The target was an N-acetyltransferase from the Bacteroidota/Chlorobiota group.

Target sequence: MNKLSRPIILHGEKVSLLPLEKSHFENLIALAKEKSIWQHYTIDGSDPEVLGQSLNSSLTDTLQYPFVIMLRETGTVIGSTRFLDIQPDHNKLEIGWTWLHPDYWHTKINTECKLMLLTFCFEELMVSRVQLKTDENNIRSRKAILKIGAQFEGLLRNDMIRHNGTKRNSAYFSIIDTEWHEVKEKLIALLS

Starting nanobody, numbered sequentially rather than by an antibody scheme: QVQLVESGGGSVQAGGSLRLSCAASGSISSFFVVGWFRQAPGKEREGVAALVPKVGETYYANSVKGRFTVSLDNAKNTVYLQMNSLKPEDTALYYCAALDEDSPNIGGLDGFDYWGQGTQVTVSA

This is the structural model for those sequences.
């Protein structure tokens, strides 16, 4: 896991993942004004001060590694994703806080990001487990996680409070090292 | 075909400065990333700094933030690494490397397409 102390740049076919820097904040804040992005999140990221604090926190938190998602063709930032809950002693982490501007929903960009991130996790970091979680009620996110070959592990009841004050059950999923070969083949097939 | 040639290495006292140069035979703007790496004796090669020419963004390892600056001179087709406040632990063979715009690189910085031969930096206590 010491590779996380150095910049990580992943370069795919349509998008690249670059380390988040403060220079990206203005662009991300502008993209995030679309309120529909934040429906299932614990923060209202359409509020510039709220999102700015979350992005700033991610830069200093040793349990996180934030990325921007950049279109390869234009160099345009279109969203963000993160490594979260980085636990070197247990050889595991989470992929989450993934969001895209709605213009890029229903494209293969999220799938390509997952291939890039999971390949790095299992083949470079050599992790034993990657965790994914989402709001129980986020049916689109749950279907997307299952489609890539992650396994459902359960619901954590009253796990979080949404930014509108309601209680959230979280659906937890994982991919483990012995499954990575099959998951990688699924991801490659989904991008064909 | 693409050749990267480093220069500017040498010996310096701790607290001193050096500027490394990486000249490319092809256009640097055709690369997705140009990076600087280093390898100290008995250690693995590590990424130090990177520059994304299309957008002008720069990235640094935590150990060099605030001391090293990577920059691009398009007119000279050269990438520089300005190294200030040098420490004995910065002693290493320094490499320039580039990732082709057309090459997918899912393995992080260590999977670059083109590498220079390296230039030695030695920092005395």
């Amino acid at each position: 896991m010491n590779k996380l102390s150095r910049p990580i740049i992943l370069h795919g076919e349509k998008v690249s993942l670059l380390p988040l820097e403060k220079s990206h904040f203005e662009n991300l804040i502008a993209l995030a004004k679309e309120k529909s992005i934040w429906q299932h999140y614990t923060i209202d990221g359409s509020d510039p001060e709220v999102l700015g604090q979350s992005l700033n926190s991610s830069l200093t938190d040793t349990l996180q590694y934030p990325f921007v998602i950049m279109l390869r063709e234009t160099g345009t930032v279109i969203g963000s994703t993160r490594f979260l809950d980085i636990q070197p002693d247990h050889n595991k982490l989470e992929i989450g806080w993934t969001w895209l501007h709605p213009d890029y929903w229903h494209t293969k960009i999220n799938t390509e990001c997952k291939l890039m991130l999971l390949t790095f996790c299992f083949e470079e970091l050599m992790v034993s487990r990657v965790q994914l979680k989402t709001d129980e009620n986020n049916i689109r996110s749950r279907k997307a996680i299952l489609k890539i070959g992650a396994q459902f592990e359960g619901l954590l009841r009253n796990d979080m409070i949404r930014h509108n004050g309601t209680k959230r059950n979280s659906a937890y999923f994982s991919i483990i090292d012995t499954e990575w070969h099959e998951v990688k083949e699924k991801l490659i097939a989904l991008l064909s | 075909q693409v050749q990267l040639v480093e220069s500017g290495g040498g010996s310096v006292q701790a607290g001193g400065s050096l500027r490394l140069s990486c000249a490319a035979s092809g256009s640097i703007s055709s690369f997705f990333v140009v990076g600087w790496f280093r390898q100290a004796p008995g250690k693995e090669r590590e990424g130090v700094a990177a520059l994304v020419p299309k957008v002008g963004e720069t990235y640094y390892a935590n150990s060099v933030k605030g001391r090293f600056t990577v920059s691009l001179d398009n007119a000279k087709n050269t990438v520089y690494l300005q190294m200030n406040s040098l420490k004995p632990e910065d002693t290493a063979l320094y490499y320039c490397a580039a990732l082709d715009e057309d090459s997918p690189n899912i393995g992080g910085l260590d999977g670059f397409d083109y590498w220079g031969q390296g230039t030695q930096v030695t920092v005395s206590a």

All structures and binding outcomes described here were computed, and none was measured.

## Round 1

Lys54Asp, Tyr59Glu and Asp102Gly together ranked worse than the starting nanobody, which remained the running best. In CDR2, Lys54 had hydrogen-bonded to the backbone of target Arg72 and Glu73, while Tyr59 lay against target Pro7, Ile9, Leu18, Pro19 and Glu21. Asp102 in CDR3 only grazed target Arg72. The variant could not be placed reliably, perhaps because the new acids suited neither a largely nonpolar patch nor the nearby target glutamates.

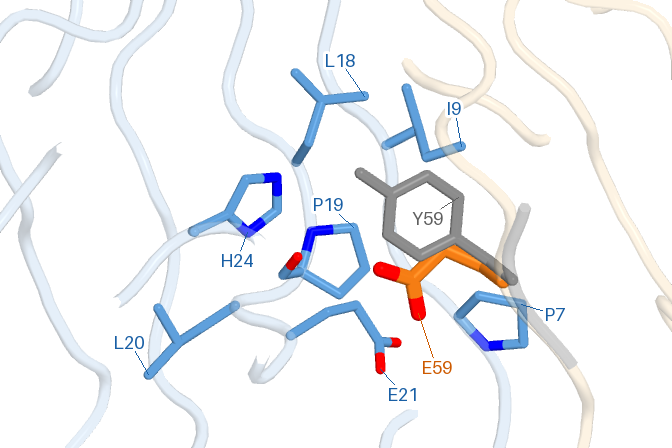
Tyr59Glu is overlaid on the earlier pose near target Pro7, Ile9, Pro19 and Glu21, with the old side chain gray, the new one orange and target residues blue. In every panel, a dashed line is a polar contact in that particular model; the description keeps to bonds found in a majority of the models.

## Round 2

The combination of Val34Leu, Lys54Ile and Ile106Phe was predicted to be harmful, and no dependable pose emerged. Val34 in CDR1 had made no consistent target contact. Isoleucine at 54 could not reproduce lysine's side-chain hydrogen bonding, and phenylalanine may have been too bulky where Ile106 of CDR3 met Met116 and Thr119 on a target helix.

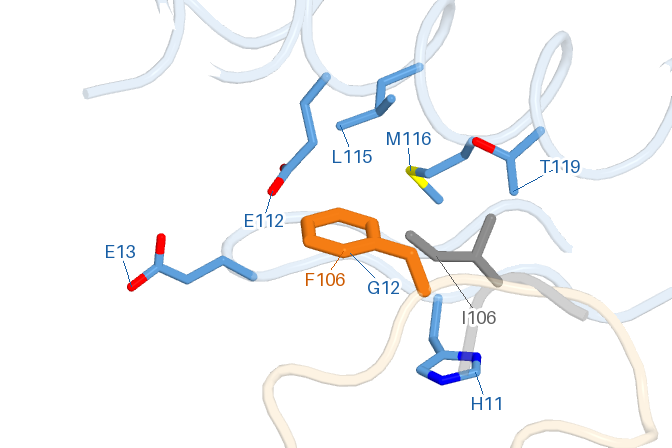
Ile106Phe is shown with target Leu115, Met116 and Thr119.

## Round 3

With Val52Tyr and Ile106Thr, the design ranked worse and its position on the target became uncertain. Val52 in CDR2 had just reached target Leu18, and a tyrosine ring may not have fitted there. Threonine kept isoleucine's branching at 106 but offered less nonpolar surface to target Met116. Either replacement could have been responsible.

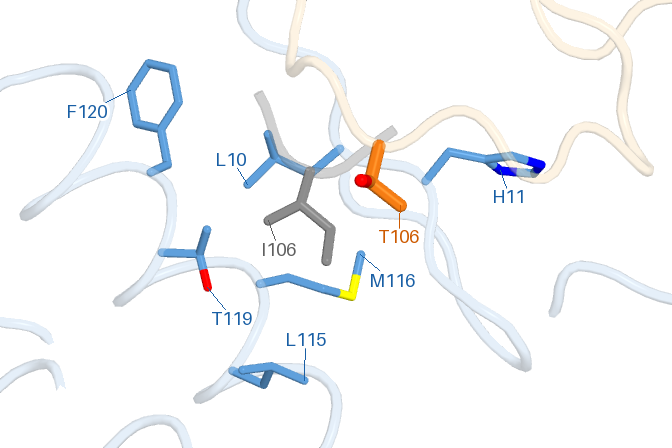
Ile106Thr is superimposed on the earlier pose beside target Leu115, Met116, Thr119 and Phe120.

## Round 4

Glu57Met, Glu101Lys and Pro104Tyr ranked far better, and all were carried into the new running best. In CDR2, Glu57 had hydrogen-bonded to target His24. Methionine gave up that bond but rested against both His24 and Glu21, plausibly relieving repulsion from the latter. In CDR3, Lys101 kept the backbone hydrogen bonds to target His11 and Arg72, so these contacts did not reveal what the charge reversal contributed. Pro104 had only brushed His11, whereas the larger Tyr104 covered target Gly12 and Glu13.

Elsewhere, binder Lys54 gained contact with target Gly75, and binder Tyr59 formed a hydrogen bond to the backbone of target Pro19. Broader coverage and fewer acids may both have helped, but no replacement could be credited alone.

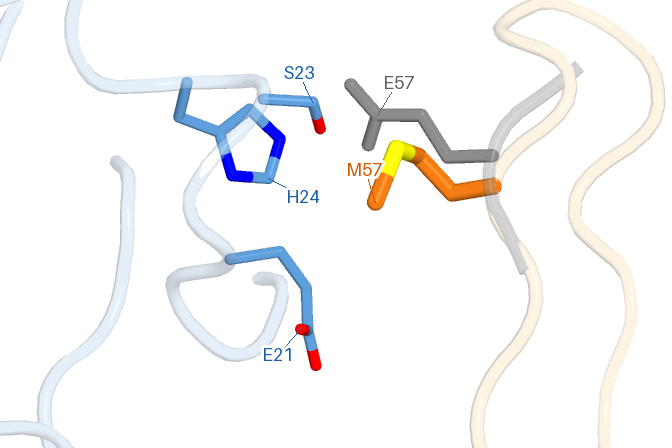
Glu57Met appears beside target Glu21, Ser23 and His24.

## Round 5

Phe32Asn, Val52Met and Lys54Tyr were predicted to be very harmful, leaving no trustworthy pose. Phe32 in CDR1 had sat against target Ile9, His11 and Ser16, a surface that a small polar amide would probably cover poorly. Methionine lengthened a side chain already within reach of target Ile9 and Leu18. Tyrosine displaced the flexible lysine that had bonded to the backbone of target Glu73 and run along Thr74 and Gly75.

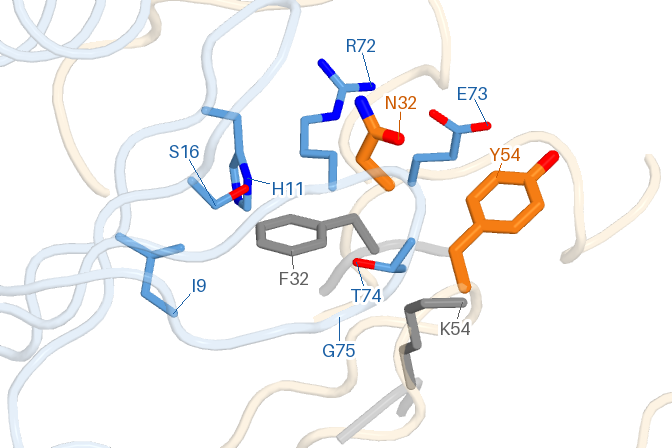
Phe32Asn and Lys54Tyr are shown with target Ile9, His11, Ser16 and the stretch from Arg72 to Gly75.

## Round 6

Pairing Phe32Ile with Gly107Gln ranked far worse, and the complex could not be modelled with confidence. Isoleucine kept position 32 hydrophobic but lacked the flat ring that had met target Ile9 and His11. Gly107 in CDR3 had lain close to target Leu10, Phe120 and Glu124, so glutamine may have crowded that spot or restricted the loop's backbone.

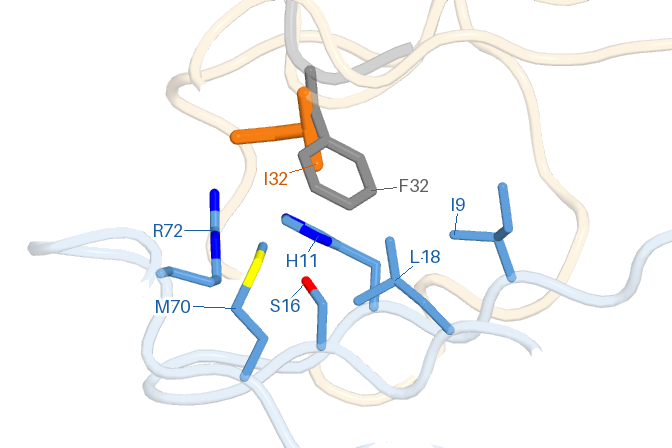
Phe32Ile is drawn among target Ile9, His11, Ser16, Leu18 and Met70.

## Round 7

The variant carrying Phe32Leu, Val52Leu and Leu99Asn also ranked far worse, with no reliable placement. Both Phe32 and Leu99 of CDR3 had leaned on target His11, and the replacements removed the aromatic ring from one and made the other polar. That may have left the histidine poorly enclosed, although the extra bulk at 52 could also have mattered.

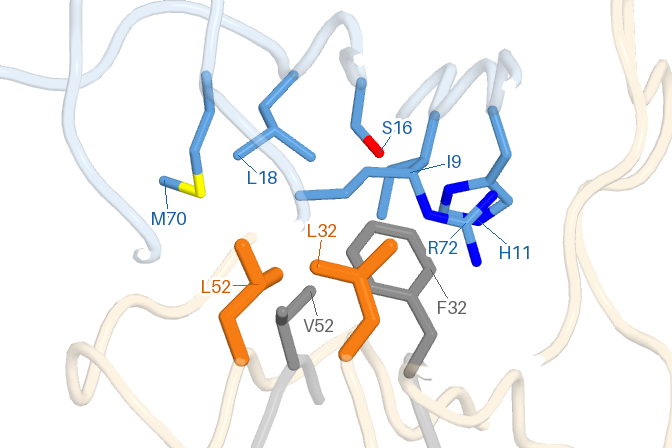
Phe32Leu and Val52Leu appear with target Ile9, His11, Ser16 and Leu18.

## Round 8

Lys54Thr, Met57Ser and Tyr59Asp, all in CDR2, were predicted to be strongly harmful. No convincing pose remained. Each shortened a side chain that had reached the target: Lys54 to the loop from Glu73 to Gly75, Met57 to Glu21 and His24, and Tyr59 to Pro7, Ile9, Pro19 and Glu21. The loop probably lost much of its contact surface, and Asp59 may also have been repelled by target Glu21.

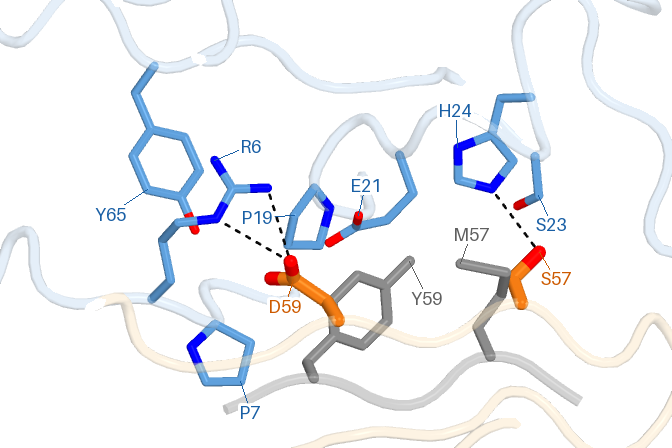
Tyr59Asp and Met57Ser are shown near target Pro7, Pro19, Glu21 and His24.

## Round 9

After Tyr59Ile, Ser103Ala and Tyr104Ser, the design ranked far worse. The nanobody shifted on the target. Ile59 touched target Ile9, Leu18 and Pro19, but lacked tyrosine's reach to Pro7 and Glu21 and its hydrogen bond to Pro19. In CDR3, the backbone bond at 103 moved from target His11 to Arg72, and Ser104 left Gly12 and Glu13 for a faint contact with Arg72.

Binder Phe32 traded target Ile9 and His11 for Met70 and Arg72, and the salt bridge to target Arg6 passed from framework Glu46 to Glu44. The shift suggested that one or both tyrosines had helped hold the orientation.

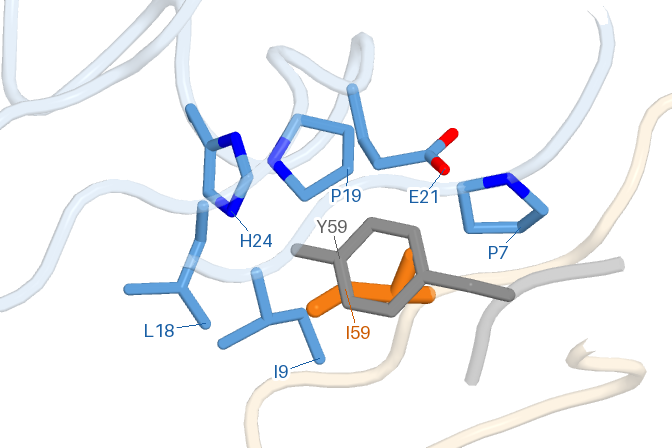
Tyr59Ile is drawn against target Pro7, Ile9, Leu18, Pro19 and Glu21.

## Round 10

Tyr104Phe with Gly108Met was predicted to do substantial harm. Lacking the hydroxyl, Phe104 still met target Glu13 but no longer Gly12. Met108 reached target Glu124 from a CDR3 position that had made no regular contact. Binder Val33 and Ile106 picked up target Ile9 and Leu115, respectively, but Phe32 lost Ile9, and framework Ala61 and Asn62 lost packing against target Arg6 and Ser5. The added bulk may have unsettled this edge of the interface, though the hydroxyl's role was not tested separately.

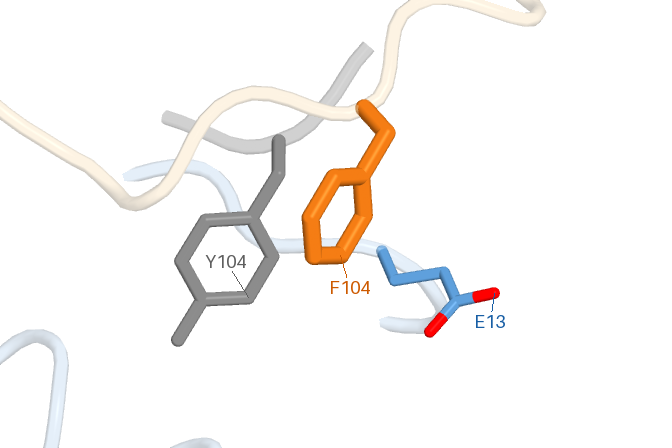
Tyr104Phe is shown beside target Glu13, with the old binder overlaid on the new pose.

## Round 11

Met57Phe, Lys101Ala and Ile106Pro ranked far worse and yielded no credible pose. A rigid ring may have fitted target Glu21 and His24 less well than flexible methionine. Lys101 had bonded through its backbone, which alanine could in principle also do. Proline removed the side chain that had met target Met116 and Thr119, and may have bent CDR3 next to Asn105's backbone bond with target His11.

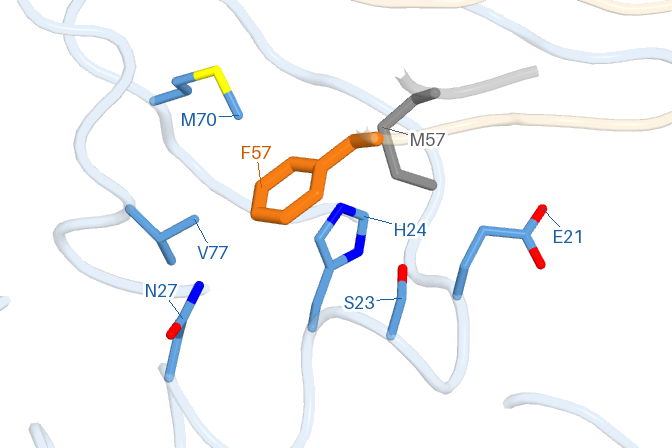
Met57Phe appears with target Glu21, Ser23, His24 and Asn27.

## Round 12

The replacements Phe32Tyr and Val55Asn were predicted to be markedly harmful, and the pose was again unresolved. Tyrosine preserved the ring at 32 but added a hydroxyl that may have lacked room or a partner near target Ile9, His11 and Ser16. Val55 in CDR2 had lightly touched target Leu18, Met70 and Gly75, a nonpolar setting probably ill suited to asparagine.

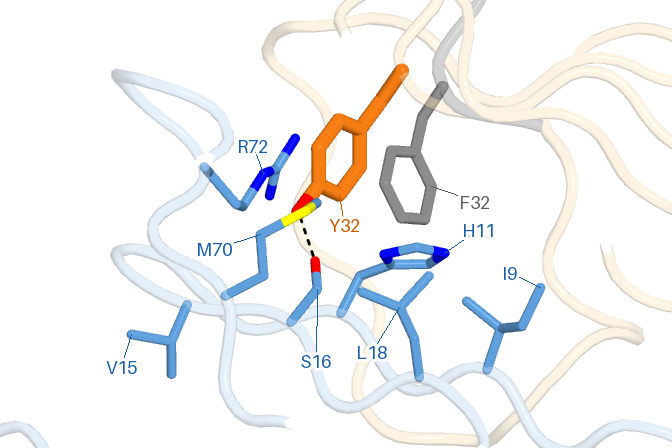
Phe32Tyr is shown among target Ile9, His11, Ser16, Leu18 and Met70.

## Round 13

Within CDR3, Asp100Gly, Ser103Thr and Asn105Val ranked far worse. The slight contact at 100 and the backbone bond at 103 both moved from target His11 to Arg72. Val105 lay against His11 without the backbone-to-backbone hydrogen bond that Asn105 had made. Binder Lys101 also lost its bond to His11, Asp102 its backbone bond to Arg72, and Phe32 its contact with Ile9.

New packing against target Met70, Gly75 and Leu115 apparently did not compensate. The replacements probably reshaped the loop, showing how backbone bonds can depend on side chains.

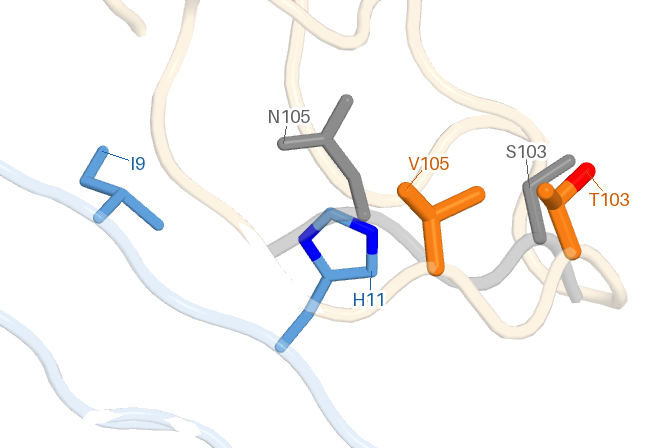
Asn105Val and Ser103Thr are drawn with target Ile9 and His11.

## Round 14

Val55Ile, Tyr104Lys and Gly107Arg were predicted to be highly harmful. Ile55 remained at the fringe of target Leu18 and Met70. Lys104 found no lasting contact where tyrosine had covered target Gly12 and Glu13, despite its complementary charge. Arg107 did form salt bridges with target Glu123 and Glu124. However, binder Phe32 exchanged Ile9 for Leu18, Lys54 lost its bond to Glu73, and Met57 left His24. The new ion pairs seemed a poor trade for the established fit.

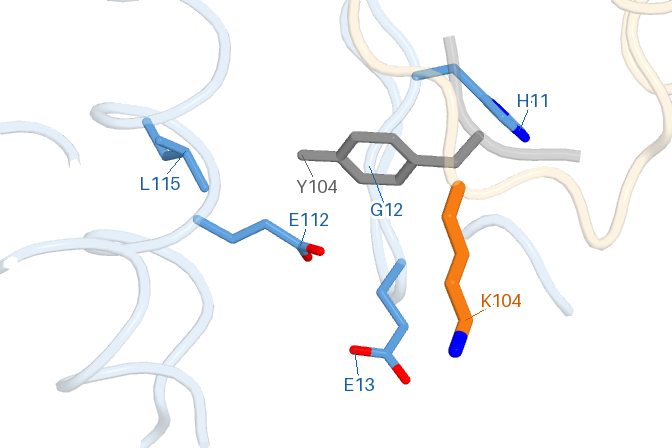
Tyr104Lys appears near target His11, Gly12 and Glu13.

## Round 15

A variant with Asp102Gln and Gly108Tyr ranked far worse. Gln102 kept the backbone bond to target Arg72 but not aspartate's salt bridge. Tyr108 nestled against target Arg6, Ile8, Phe120 and Glu124 and hydrogen-bonded to the backbone of Pro7. Binder Phe32 and Ile106 gained target Met70 and Leu115, while framework Glu46 lost its salt bridge to Arg6. The added contacts did not explain the result, though the large ring may have disturbed the framework's fit around Arg6.

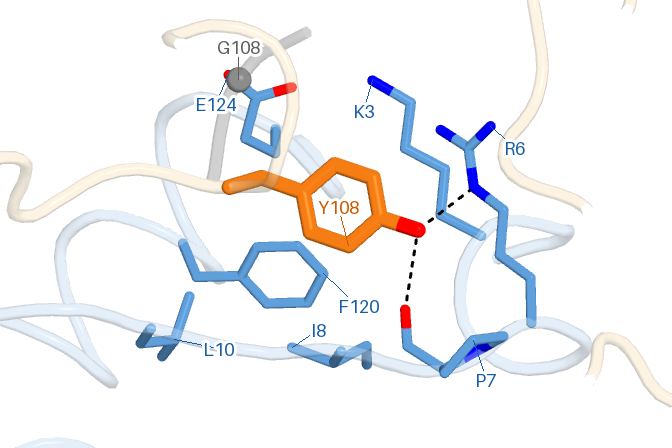
Gly108Tyr is shown among target Arg6, Pro7, Ile8, Phe120 and Glu124.

## Round 16

Asp102Asn and Ser103Gly were predicted to be helpful, and both entered the running best. Asn102 gave up the salt bridge to target Arg72 but kept the backbone bond, so that ion pair was evidently dispensable. The backbone bond at 103 switched from target His11 to Arg72, while binder Phe32 added target Met70 and Ile106 added Leu115.

Similar changes had appeared in variants that ranked worse, so they could not explain the improvement by themselves. Glycine's flexibility may have let CDR3 settle without sacrificing contacts elsewhere.

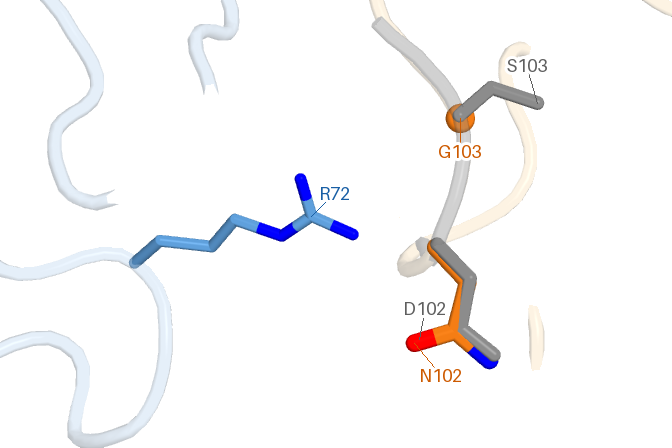
Ser103Gly and Asp102Asn are drawn beside target Arg72.

## Round 17

Val33Ile and Met57Ser ranked far worse, without a dependable pose. Val33 in CDR1 had only skimmed target Ile9, and a larger residue may have disturbed its neighbor Phe32. Serine was probably too short to span target Glu21 and His24 as methionine had. It had also accompanied a large decline in round 8, though neither round tested it alone.

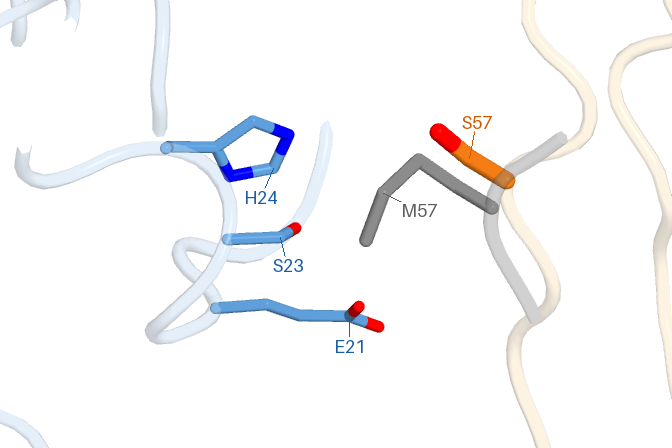
Met57Ser is shown with target Glu21, Ser23 and His24.

## The final design

The best design overall came from round 16 and carried Glu57Met, Glu101Lys, Asp102Asn, Ser103Gly and Pro104Tyr. It ranked far better than the start, and its interface was predicted with confidence.

Final sequence: QVQLVESGGGSVQAGGSLRLSCAASGSISSFFVVGWFRQAPGKEREGVAALVPKVGMTYYANSVKGRFTVSLDNAKNTVYLQMNSLKPEDTALYYCAALDKNGYNIGGLDGFDYWGQGTQVTVSA

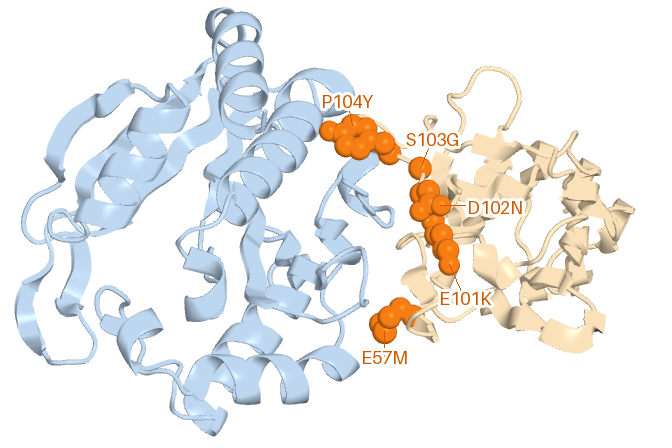
The final complex shows the target in pale blue and the binder in pale orange, with side chains that differ from the start as orange spheres.

## What the predictions favored

The predictions favored phenylalanine at binder position 32, against target Ile9, His11, Ser16, Leu18 and Met70, with nonpolar Leu99 also meeting His11. In CDR2 they favored long side chains: Lys54 along target Thr74 and Gly75, Met57 across Glu21 and His24, and Tyr59 over Pro7, Ile9 and Pro19, with its hydroxyl available for hydrogen bonding.

In CDR3, the preferred loop offered backbone bonds to target His11 and Arg72 through Lys101, Asn102, Gly103 and Asn105. It placed a tyrosine at 104 over target Gly12 and Glu13, and an isoleucine at 106 against Leu115 and Met116. Framework Glu46, Ala61 and Asn62 held the edge at target Ser5 and Arg6.

The predictions disfavored replacing Phe32 or Ile106, shrinking the CDR2 contact residues or either tyrosine, enlarging Val52, and adding bulk at Gly107 or Gly108, even where that created new contacts. Because every round combined replacements, these preferences were inferred from combinations rather than established one position at a time.